Q: The target is a DUF3630 family protein from Leptospira gomenensis: MQKYSWYRNEKGIYLCLSEYDSYDSFDEALDLIYKLLNCSFTEPIDAGYMKISDFNYEEEKLTLVFHEDLGCSIFGSFTQEETLKKIASLLPELKET

The starting binder is an antibody Fv: VH: QVQLVQSGAEVKKPGASVKVSCKVSGYSLSDRNMHWVRQAPGKGLEWMGGFLAQFNVPIYAQKFQGRVTMTEDTSTDTAYMELSSLRSEDTAVYYCATSKFFIELLANFYPWGQGTLVTVSS VL: QSVVTQPPSVSAAPGQKVTISCSGSSSNIGKTDVSWYQQLPGTAPKLLIYDNNKRPSGIPDRFSGSKSGTSATLGITGLQTGDEADYYCGTRESGSIRIVFGGGTKLTVL

Folding the sequences together gives this model.
Amino acid sequence: MQKYSWYRNEKGIYLCLSEYDSYDSFDEALDLIYKLLNCSFTEPIDAGYMKISDFNYEEEKLTLVFHEDLGCSIFGSFTQEETLKKIASLLPELKET
Amino acid sequence: QVQLVQSGAEVKKPGASVKVSCKVSGYSLSDRNMHWVRQAPGKGLEWMGGFLAQFNVPIYAQKFQGRVTMTEDTSTDTAYMELSSLRSEDTAVYYCATSKFFIELLANFYPWGQGTLVTVSS
Amino acid sequence: QSVVTQPPSVSAAPGQKVTISCSGSSSNIGKTDVSWYQQLPGTAPKLLIYDNNKRPSGIPDRFSGSKSGTSATLGITGLQTGDEADYYCGTRESGSIRIVFGGGTKLTVL
């Protein structure tokens, strides 16, 4: 079981963080990405059924989002796919259950 | 170069609904957030809500929750704001305005539409 | 009543300087950036200042902005009769996309 999965729509690419699938897990996902990438986040915006925060990684701006259908995900444009793949390669290994 | 053109003035009776359109040119509707701001005669600017184009999500000011719907049609580059259960207090000029995606830029409204007068009279 | 306040009016003679204040709180101006808008009679608002102190292209440098603590200030020097307008500050409530405008200030050039 992977710790992440991919979702794409007409707006861009989501790197979905499989273990962070609730509204309450957003702060944990933010902390994971902070520790993993050594990046800073904007103050999160709470939109009721969504939460978002932007961060910079290697001079590219990306967004950590919670959406009730996707869980916590890192969102980027189609031109940022290489950067998102790099981030995915840094995620901790999955444990089998 | 970037331009927002709104639909024409409307006169409505109390209890009706109004749907104001905002057609954009010079950029794709999906590249910016769209906000709706109204101004009652002789009064200041009032933010009604915004549409987060990156996620296709409307966020409404609490005062209008339940009465307003903000939608976008990317095939025609047109945003819509619909306000239902109109009252005389809803008489105002309704503006569309854009902001860039990222959080630190959300409050920087440029450009604005020309405004749409909605008059609610009994 | 807006939670971000402005004086209802200011006036000055042509050629003079005027300032317009915008007072908020730690949950808005204290944490987020301020924008300013000029609304000439019968027209839509126009962005005048963004990110506290930056001017869009085409805005002359006699318009300036600043922010300190929970307050912001729009400065206008070399006043012209064409500057007679309503001026609004705008800011974001921290933690949301909610935008708050000040109540507006009518500038009269005598």
């Amino acid at each position: 079981m992977q710790k992440y999965s991919w979702y794409r729509n007409e707006k861009g690419i989501y790197l979905c963080l499989s273990e962070y699938d609730s509204y309450d897990s957003f702060d944990e996902a933010l902390d994971l990405i902070y520790k993993l990438l050594n990046c800073s986040f904007t103050e999160p915006i709470d939109a009721g059924y969504m939460k978002i925060s932007d961060f910079n990684y290697e001079e590219e701006k990306l967004t950590l989002v919670f959406h009730e259908d996707l869980g916590c995900s890192i969102f980027g444009s189609f031109t940022q796919e290489e950067t998102l793949k790099k981030i995915a390669s840094l995620l901790p290994e999955l444990k089998e259950t | 170069q970037v331009q927002l053109v709104q639909s024409g003035a409307e006169v409505k009776k109390p209890g009706a609904s109004v749907k104001v359109s905002c057609k954009v040119s010079g950029y794709s509707l999906s590249d910016r957030n769209m906000h709706w701001v109204r101004q009652a005669p002789g009064k200041g600017l009032e933010w009604m809500g915004g549409f987060l184009a990156q996620f296709n999500v409307p966020i409404y000011a609490q005062k209008f929750q339940g009465r307003v719907t903000m939608t976008e049609d990317t095939s025609t580059d047109t945003a819509y704001m619909e306000l239902s259960s109109l009252r005389s207090e809803d008489t105002a000029v309704y503006y569309c305005a854009t902001s860039k995606f990222f959080i630190e830029l959300l409050a920087n409204f440029y450009p604005w539409g020309q405004g749409t007068l909605v008059t609610v009279s009994s | 009543q807006s939670v971000v306040t402005q004086p209802p009016s200011v006036s000055a003679a042509p050629g003079q300087k005027v300032t317009i204040s915008c007072s908020g709180s730690s949950s808005n101006i204290g944490k987020t950036d301020v924008s300013w808008y000029q609304q000439l009679p019968g027209t839509a608002p126009k962005l005048l200042i963004y990110d506290n102190n930056k001017r869009p292209s085409g805005i002359p440098d006699r318009f300036s902005g600043s922010k300190s603590g929970t307050s912001a200030t729009l400065g206008i020097t070399g006043l012209q009769t064409g500057d007679e307008a309503d001026y609004y500050c705008g800011t974001r409530e921290s933690g949301s996309i909610r935008i708050v405008f000040g109540g507006g200030t009518k500038l009269t050039v005598l």

How does it sit?

A: All structures and binding effects here are computed, not measured. H: and L: mark the binder's heavy and light chains, unprefixed residues are the target's, and numbering is sequential along each chain.

In CDR-H2, H:F55 nestles among Y14, M50, I52, V65 and F75. In CDR-H3, H:I103 lies against I45, I52, S53 and D54, with a backbone hydrogen bond to D54. CDR-L3 meets I45 and D46.

Q: What does H:Q54L + H:I103P + H:E104Q do?

A: Predicted binding is weaker, so the start remains the working design. The mutant's pose is uncertain. Proline may disturb the backbone bond to D54, and glutamine cannot keep H:E104's salt bridge with K61.

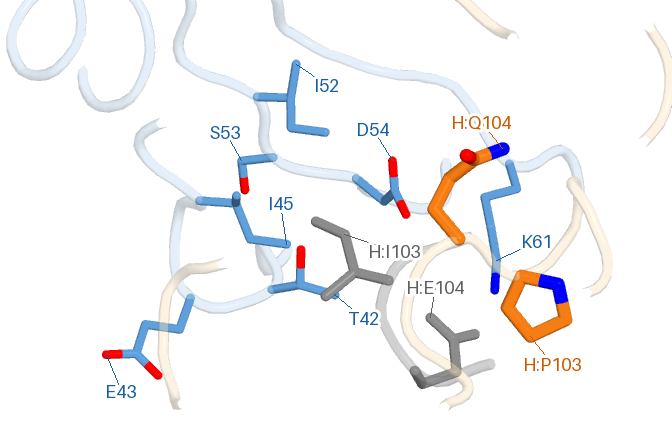
H:I103P + H:E104Q overlaid on the earlier pose near D54 and K61, with old side chains gray, new ones orange and target residues blue. Here and below, any dashes link polar atoms that lie close in one sampled model; the text counts only contacts that most of the models share.

Q: And H:Q54N + H:N56D + H:F102A?

A: Predicted binding is stronger, making this the working design. H:N54 still touches F75 and adds a backbone hydrogen bond to Y14. H:D56 turns a glancing contact into a salt bridge with K11, despite nearby E10. H:A102 keeps K61 but leaves D54. The new polar contacts may help, though no replacement is isolated.

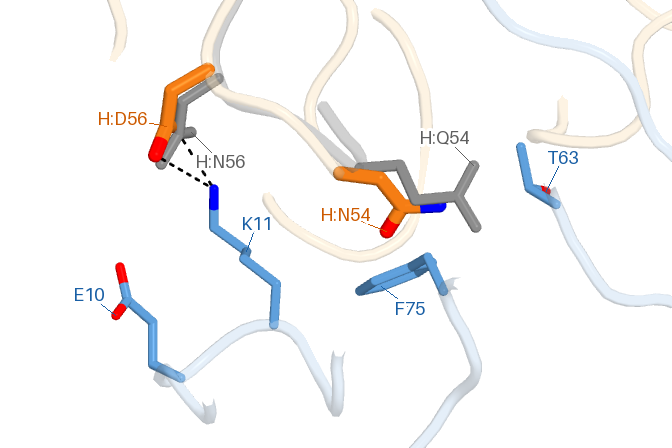
H:Q54N + H:N56D near E10, K11 and F75.

Q: What about H:I103Y + L:S96F + L:I97F?

A: Predicted affinity is far lower, with no reliable pose. All three original residues border I45, so aromatic rings may overcrowd that area.

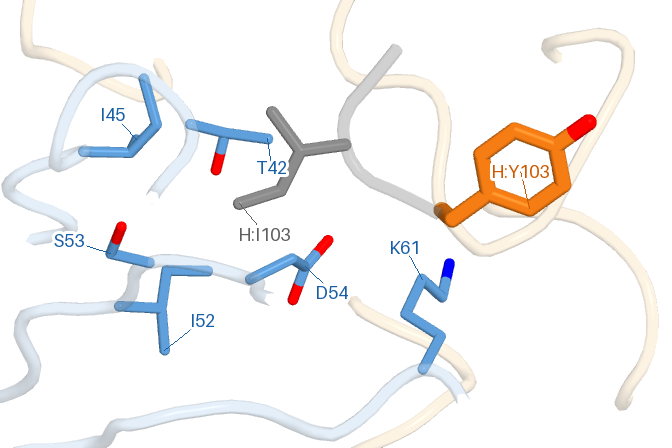
H:I103Y beside I45, I52 and D54.

Q: How does H:I59L + H:I103M fare?

A: Predicted binding is sharply reduced, and the mutant cannot be placed confidently. H:I59 normally rests on A47. Both replacements stay hydrophobic, suggesting that shape matters too.

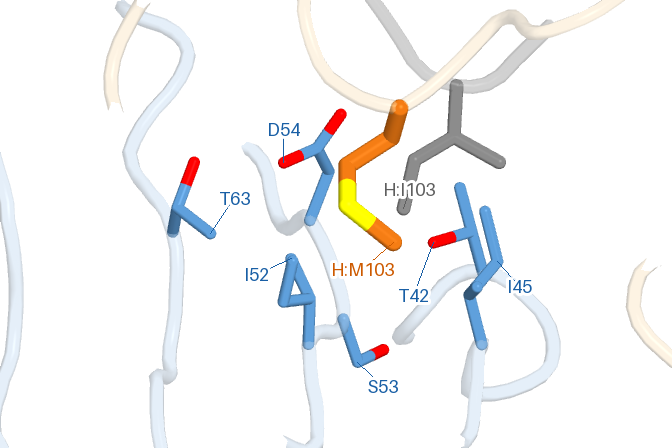
H:I103M among T42, I45 and I52.

Q: And H:S30T + H:L52I + L:G95S + L:S96T?

A: These are expected to reduce affinity greatly. The pose is unresolved, but L:G95 normally shares a backbone hydrogen bond with D46, which might require glycine's flexibility.

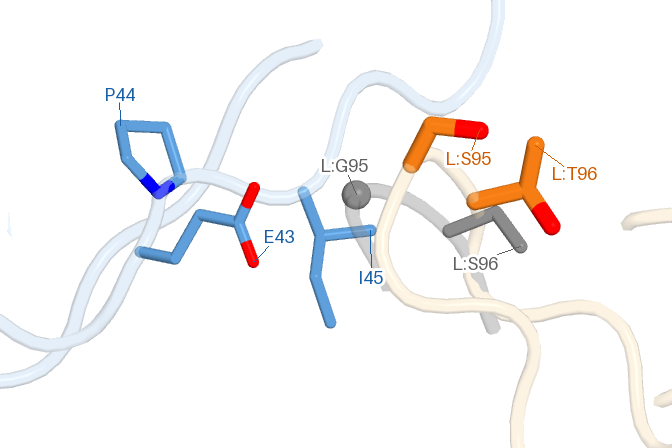
L:G95S + L:S96T overlaid on the earlier pose near E43, P44 and I45.

Q: What happens with L:K31R + L:I97L?

A: Predicted binding is essentially unchanged, so the working design stays. Arginine preserves CDR-L1's salt bridge with E43, and leucine preserves the hydrophobic contact with I45.

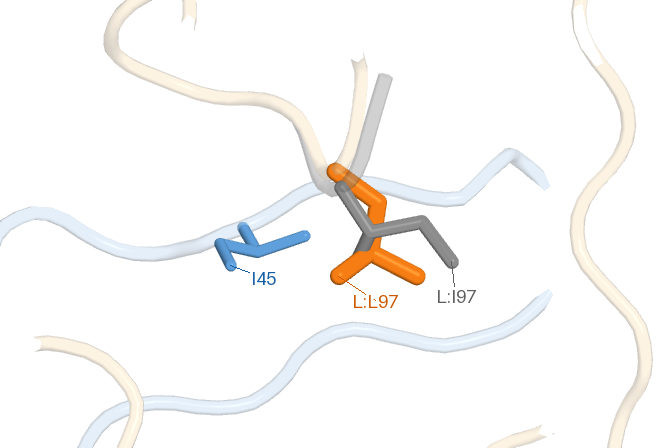
L:I97L beside I45.

Q: And H:A107Q + L:K31R?

A: Predicted binding is improved, and both carry forward. The E43 bridge persists, L:I97 loosens from I45, and H:107 in CDR-H3 makes no lasting target contact either way. These contacts do not explain the gain.

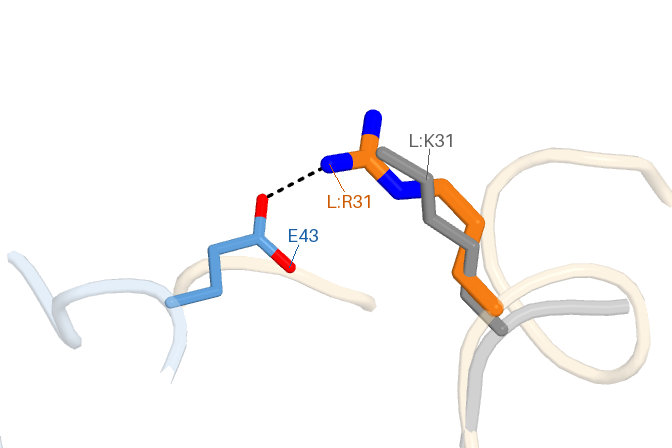
L:K31R beside E43.

Q: What of H:S30H + H:F55K + H:V57L + L:S96N?

A: Predicted binding is much weaker, without a dependable pose. Lysine would put a charge into H:F55's hydrophobic patch, a plausible cost, though H:V57's fit against Y49 and M50 could also suffer.

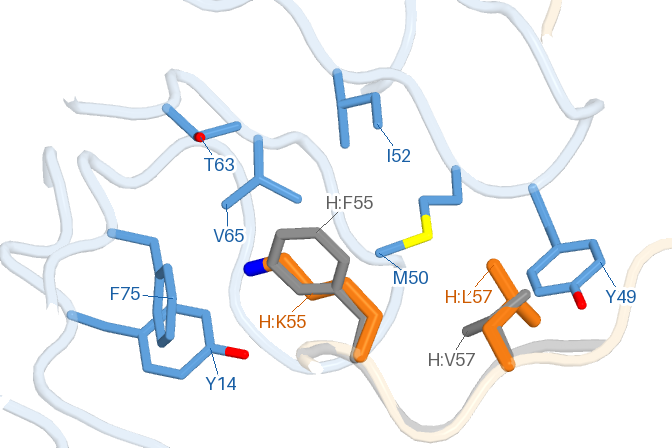
H:F55K + H:V57L overlaid on the earlier pose near Y14, Y49, M50 and F75.

Q: How about H:L29V + L:K54Q + L:I97L?

A: Predicted affinity is higher, and this becomes the working design. H:29 in CDR-H1 and L:54 in CDR-L2 lack stable target contacts before and after, while L:97 still only grazes I45. The cause is unclear.

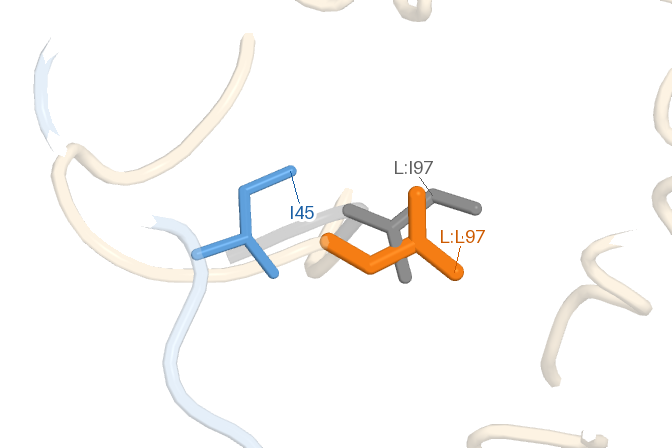
L:I97L next to I45.

Q: And H:F55V + H:P58V?

A: Predicted binding is greatly reduced, and the pose is uncertain. Valine probably cannot fill the space of the phenylalanine ring. Losing proline may also unsettle the backbone that hydrogen-bonds to Y49.

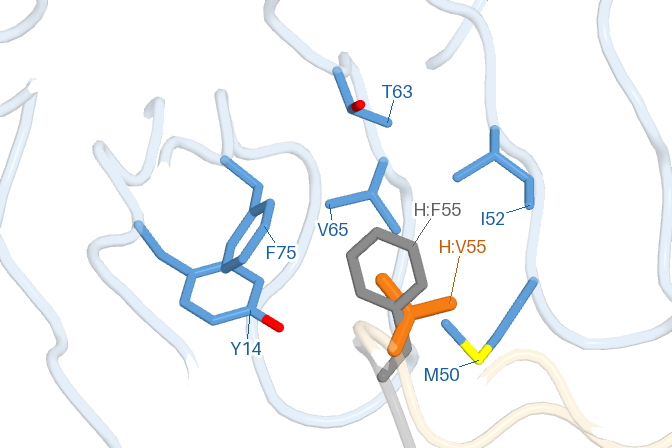
H:F55V among Y14, M50, I52 and F75.

Q: What does H:A53S + H:L105E + H:F109L + L:S96T do?

A: It is expected to enhance affinity, and all four are kept. H:S53 retains the backbone bond to K11, and L:T96 still brushes I45. Neither H:105 nor H:109 engages the target steadily, but H:L106 now meets I45. H:E104 settles against T42, giving up both its K61 bridge and its proximity to like-charged D54. A rearranged CDR-H3 may be responsible.

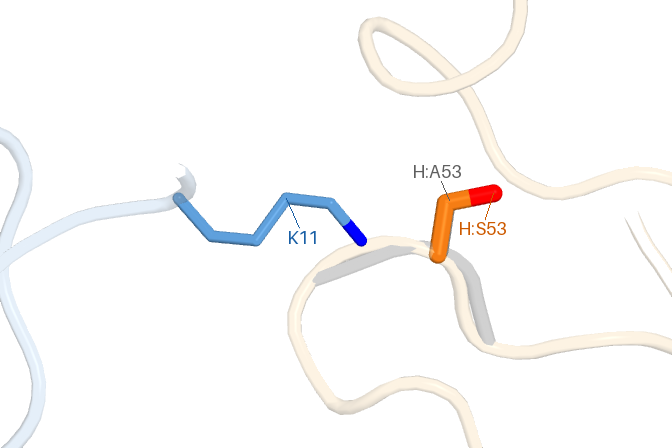
H:A53S beside K11.

Q: And H:S30N + H:P58F + H:I59L?

A: This mutant's predicted affinity is lower. Contacts with K11 and A47 survive, but H:F58 loses the backbone bond to Y49, and H:L106 leaves I45. Proline may hold a useful backbone shape.

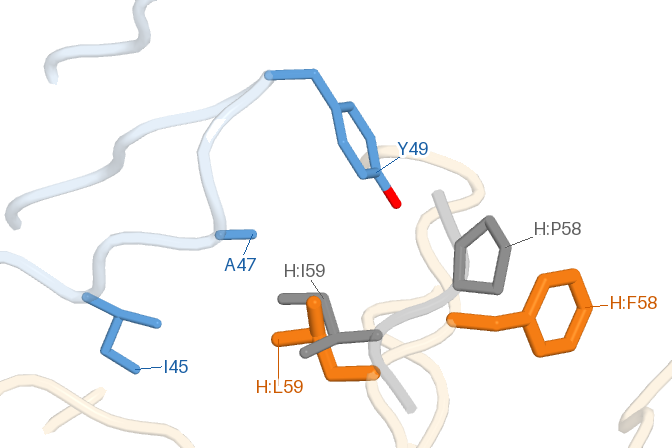
H:P58F + H:I59L near I45, A47 and Y49.

Q: What about H:I103M + L:L97I?

A: Predicted binding is weaker. Methionine keeps I52 and the D54 bond but trades I45 and S53 for T42. H:L106 also loses I45, and H:E104 returns toward D54 and K61. L:97 skims I45 either way, so the likelier cause is losing the compact, branched H:I103.

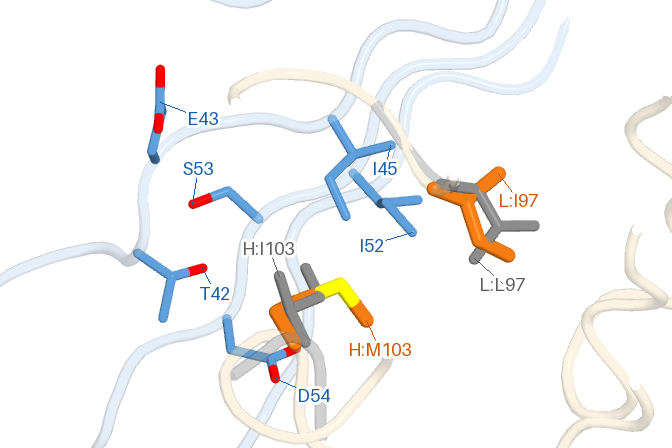
H:I103M + L:L97I near T42, I45, I52 and D54.

Q: How does H:F55M + H:L106F + L:S94R fare?

A: Predicted affinity is far lower. Methionine keeps M50, I52 and T63 but loses Y14, V65 and F75. H:F106 leaves I45, and H:I59 leaves A47. A new salt bridge from L:R94 to E43 apparently cannot offset the lost packing.

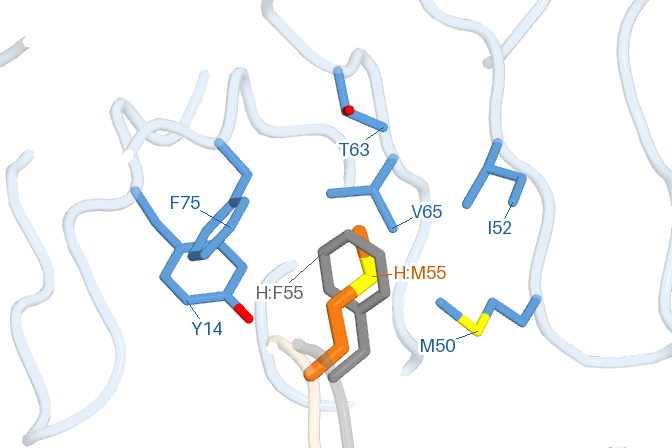
H:F55M among Y14, M50, V65 and F75.

Q: And H:S30R + H:S53E + L:S94R?

A: Predicted binding is much weaker. H:R30 loses serine's contact with K11, perhaps through charge repulsion. Yet H:E53, L:R94 and H:E104 gain salt bridges with K11, E43 and K61 respectively, so the contacts explain this large drop poorly.

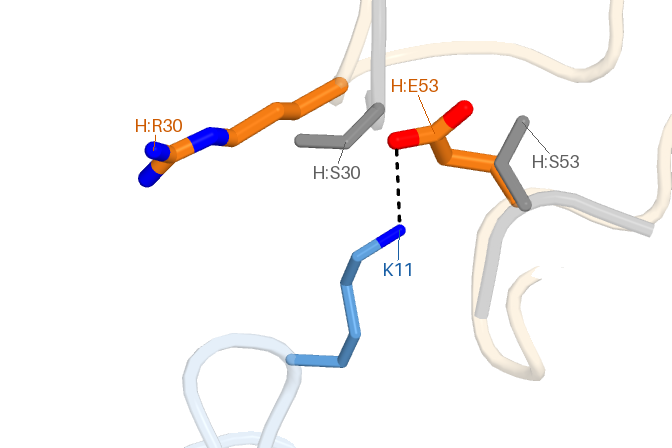
H:S30R + H:S53E around K11.

Q: What happens with H:L52E + H:S53N + L:L97V?

A: Predicted binding is severely reduced, with no trustworthy pose. H:L52 normally sits at the edge of M50 and I52, where glutamate might shed water without finding a compensating charge.

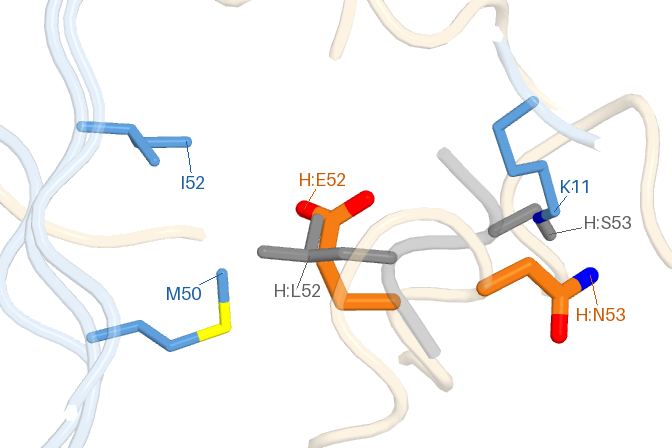
H:L52E + H:S53N near K11, M50 and I52.

Q: Which design is best overall?

A: The working design that emerges from H:A53S + H:L105E + H:F109L + L:S96T. It also carries H:L29V, H:Q54N, H:N56D, H:F102A, H:A107Q, L:K31R, L:K54Q and L:I97L. Its modelled interface is confident, and predicted binding is far stronger than at the start.

Its sequence is: VH: QVQLVQSGAEVKKPGASVKVSCKVSGYSVSDRNMHWVRQAPGKGLEWMGGFLSNFDVPIYAQKFQGRVTMTEDTSTDTAYMELSSLRSEDTAVYYCATSKFAIEELQNLYPWGQGTLVTVSS VL: QSVVTQPPSVSAAPGQKVTISCSGSSSNIGRTDVSWYQQLPGTAPKLLIYDNNQRPSGIPDRFSGSKSGTSATLGITGLQTGDEADYYCGTRESGTLRIVFGGGTKLTVL

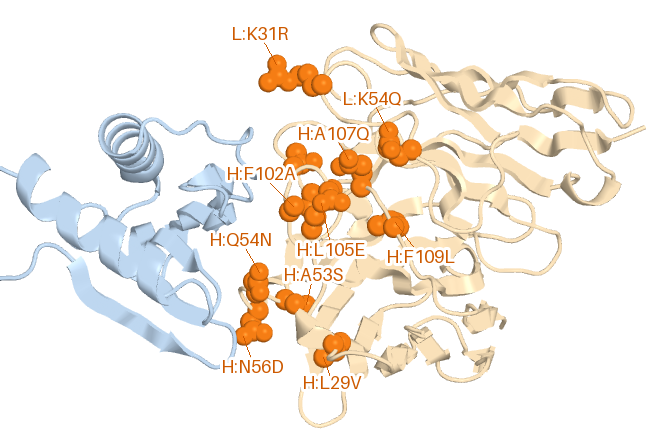
The final complex, with the target pale blue, the binder pale orange and side chains that differ from the start as orange spheres.

Q: What does this target want from a binder?

A: The predictions favor well-fitted hydrophobic side chains: phenylalanine at H:55 against the strand residues Y14, M50, I52, V65 and F75, and isoleucine at H:103 between I45 and D54. H:V57, H:I59 and H:L106 extend that packing.

Around it, they favor backbone hydrogen bonds from H:S53 to K11, H:P58 to Y49 and L:G95 to D46, with an acid at H:56 facing K11 and a base at L:31 facing E43. L:97 accepts leucine or isoleucine.

They disfavor smaller, flexible or charged residues at H:55, proline, tyrosine or methionine at H:103, and salt bridges gained at the expense of packing. Because every mutant combines replacements, these single-position preferences remain inferences.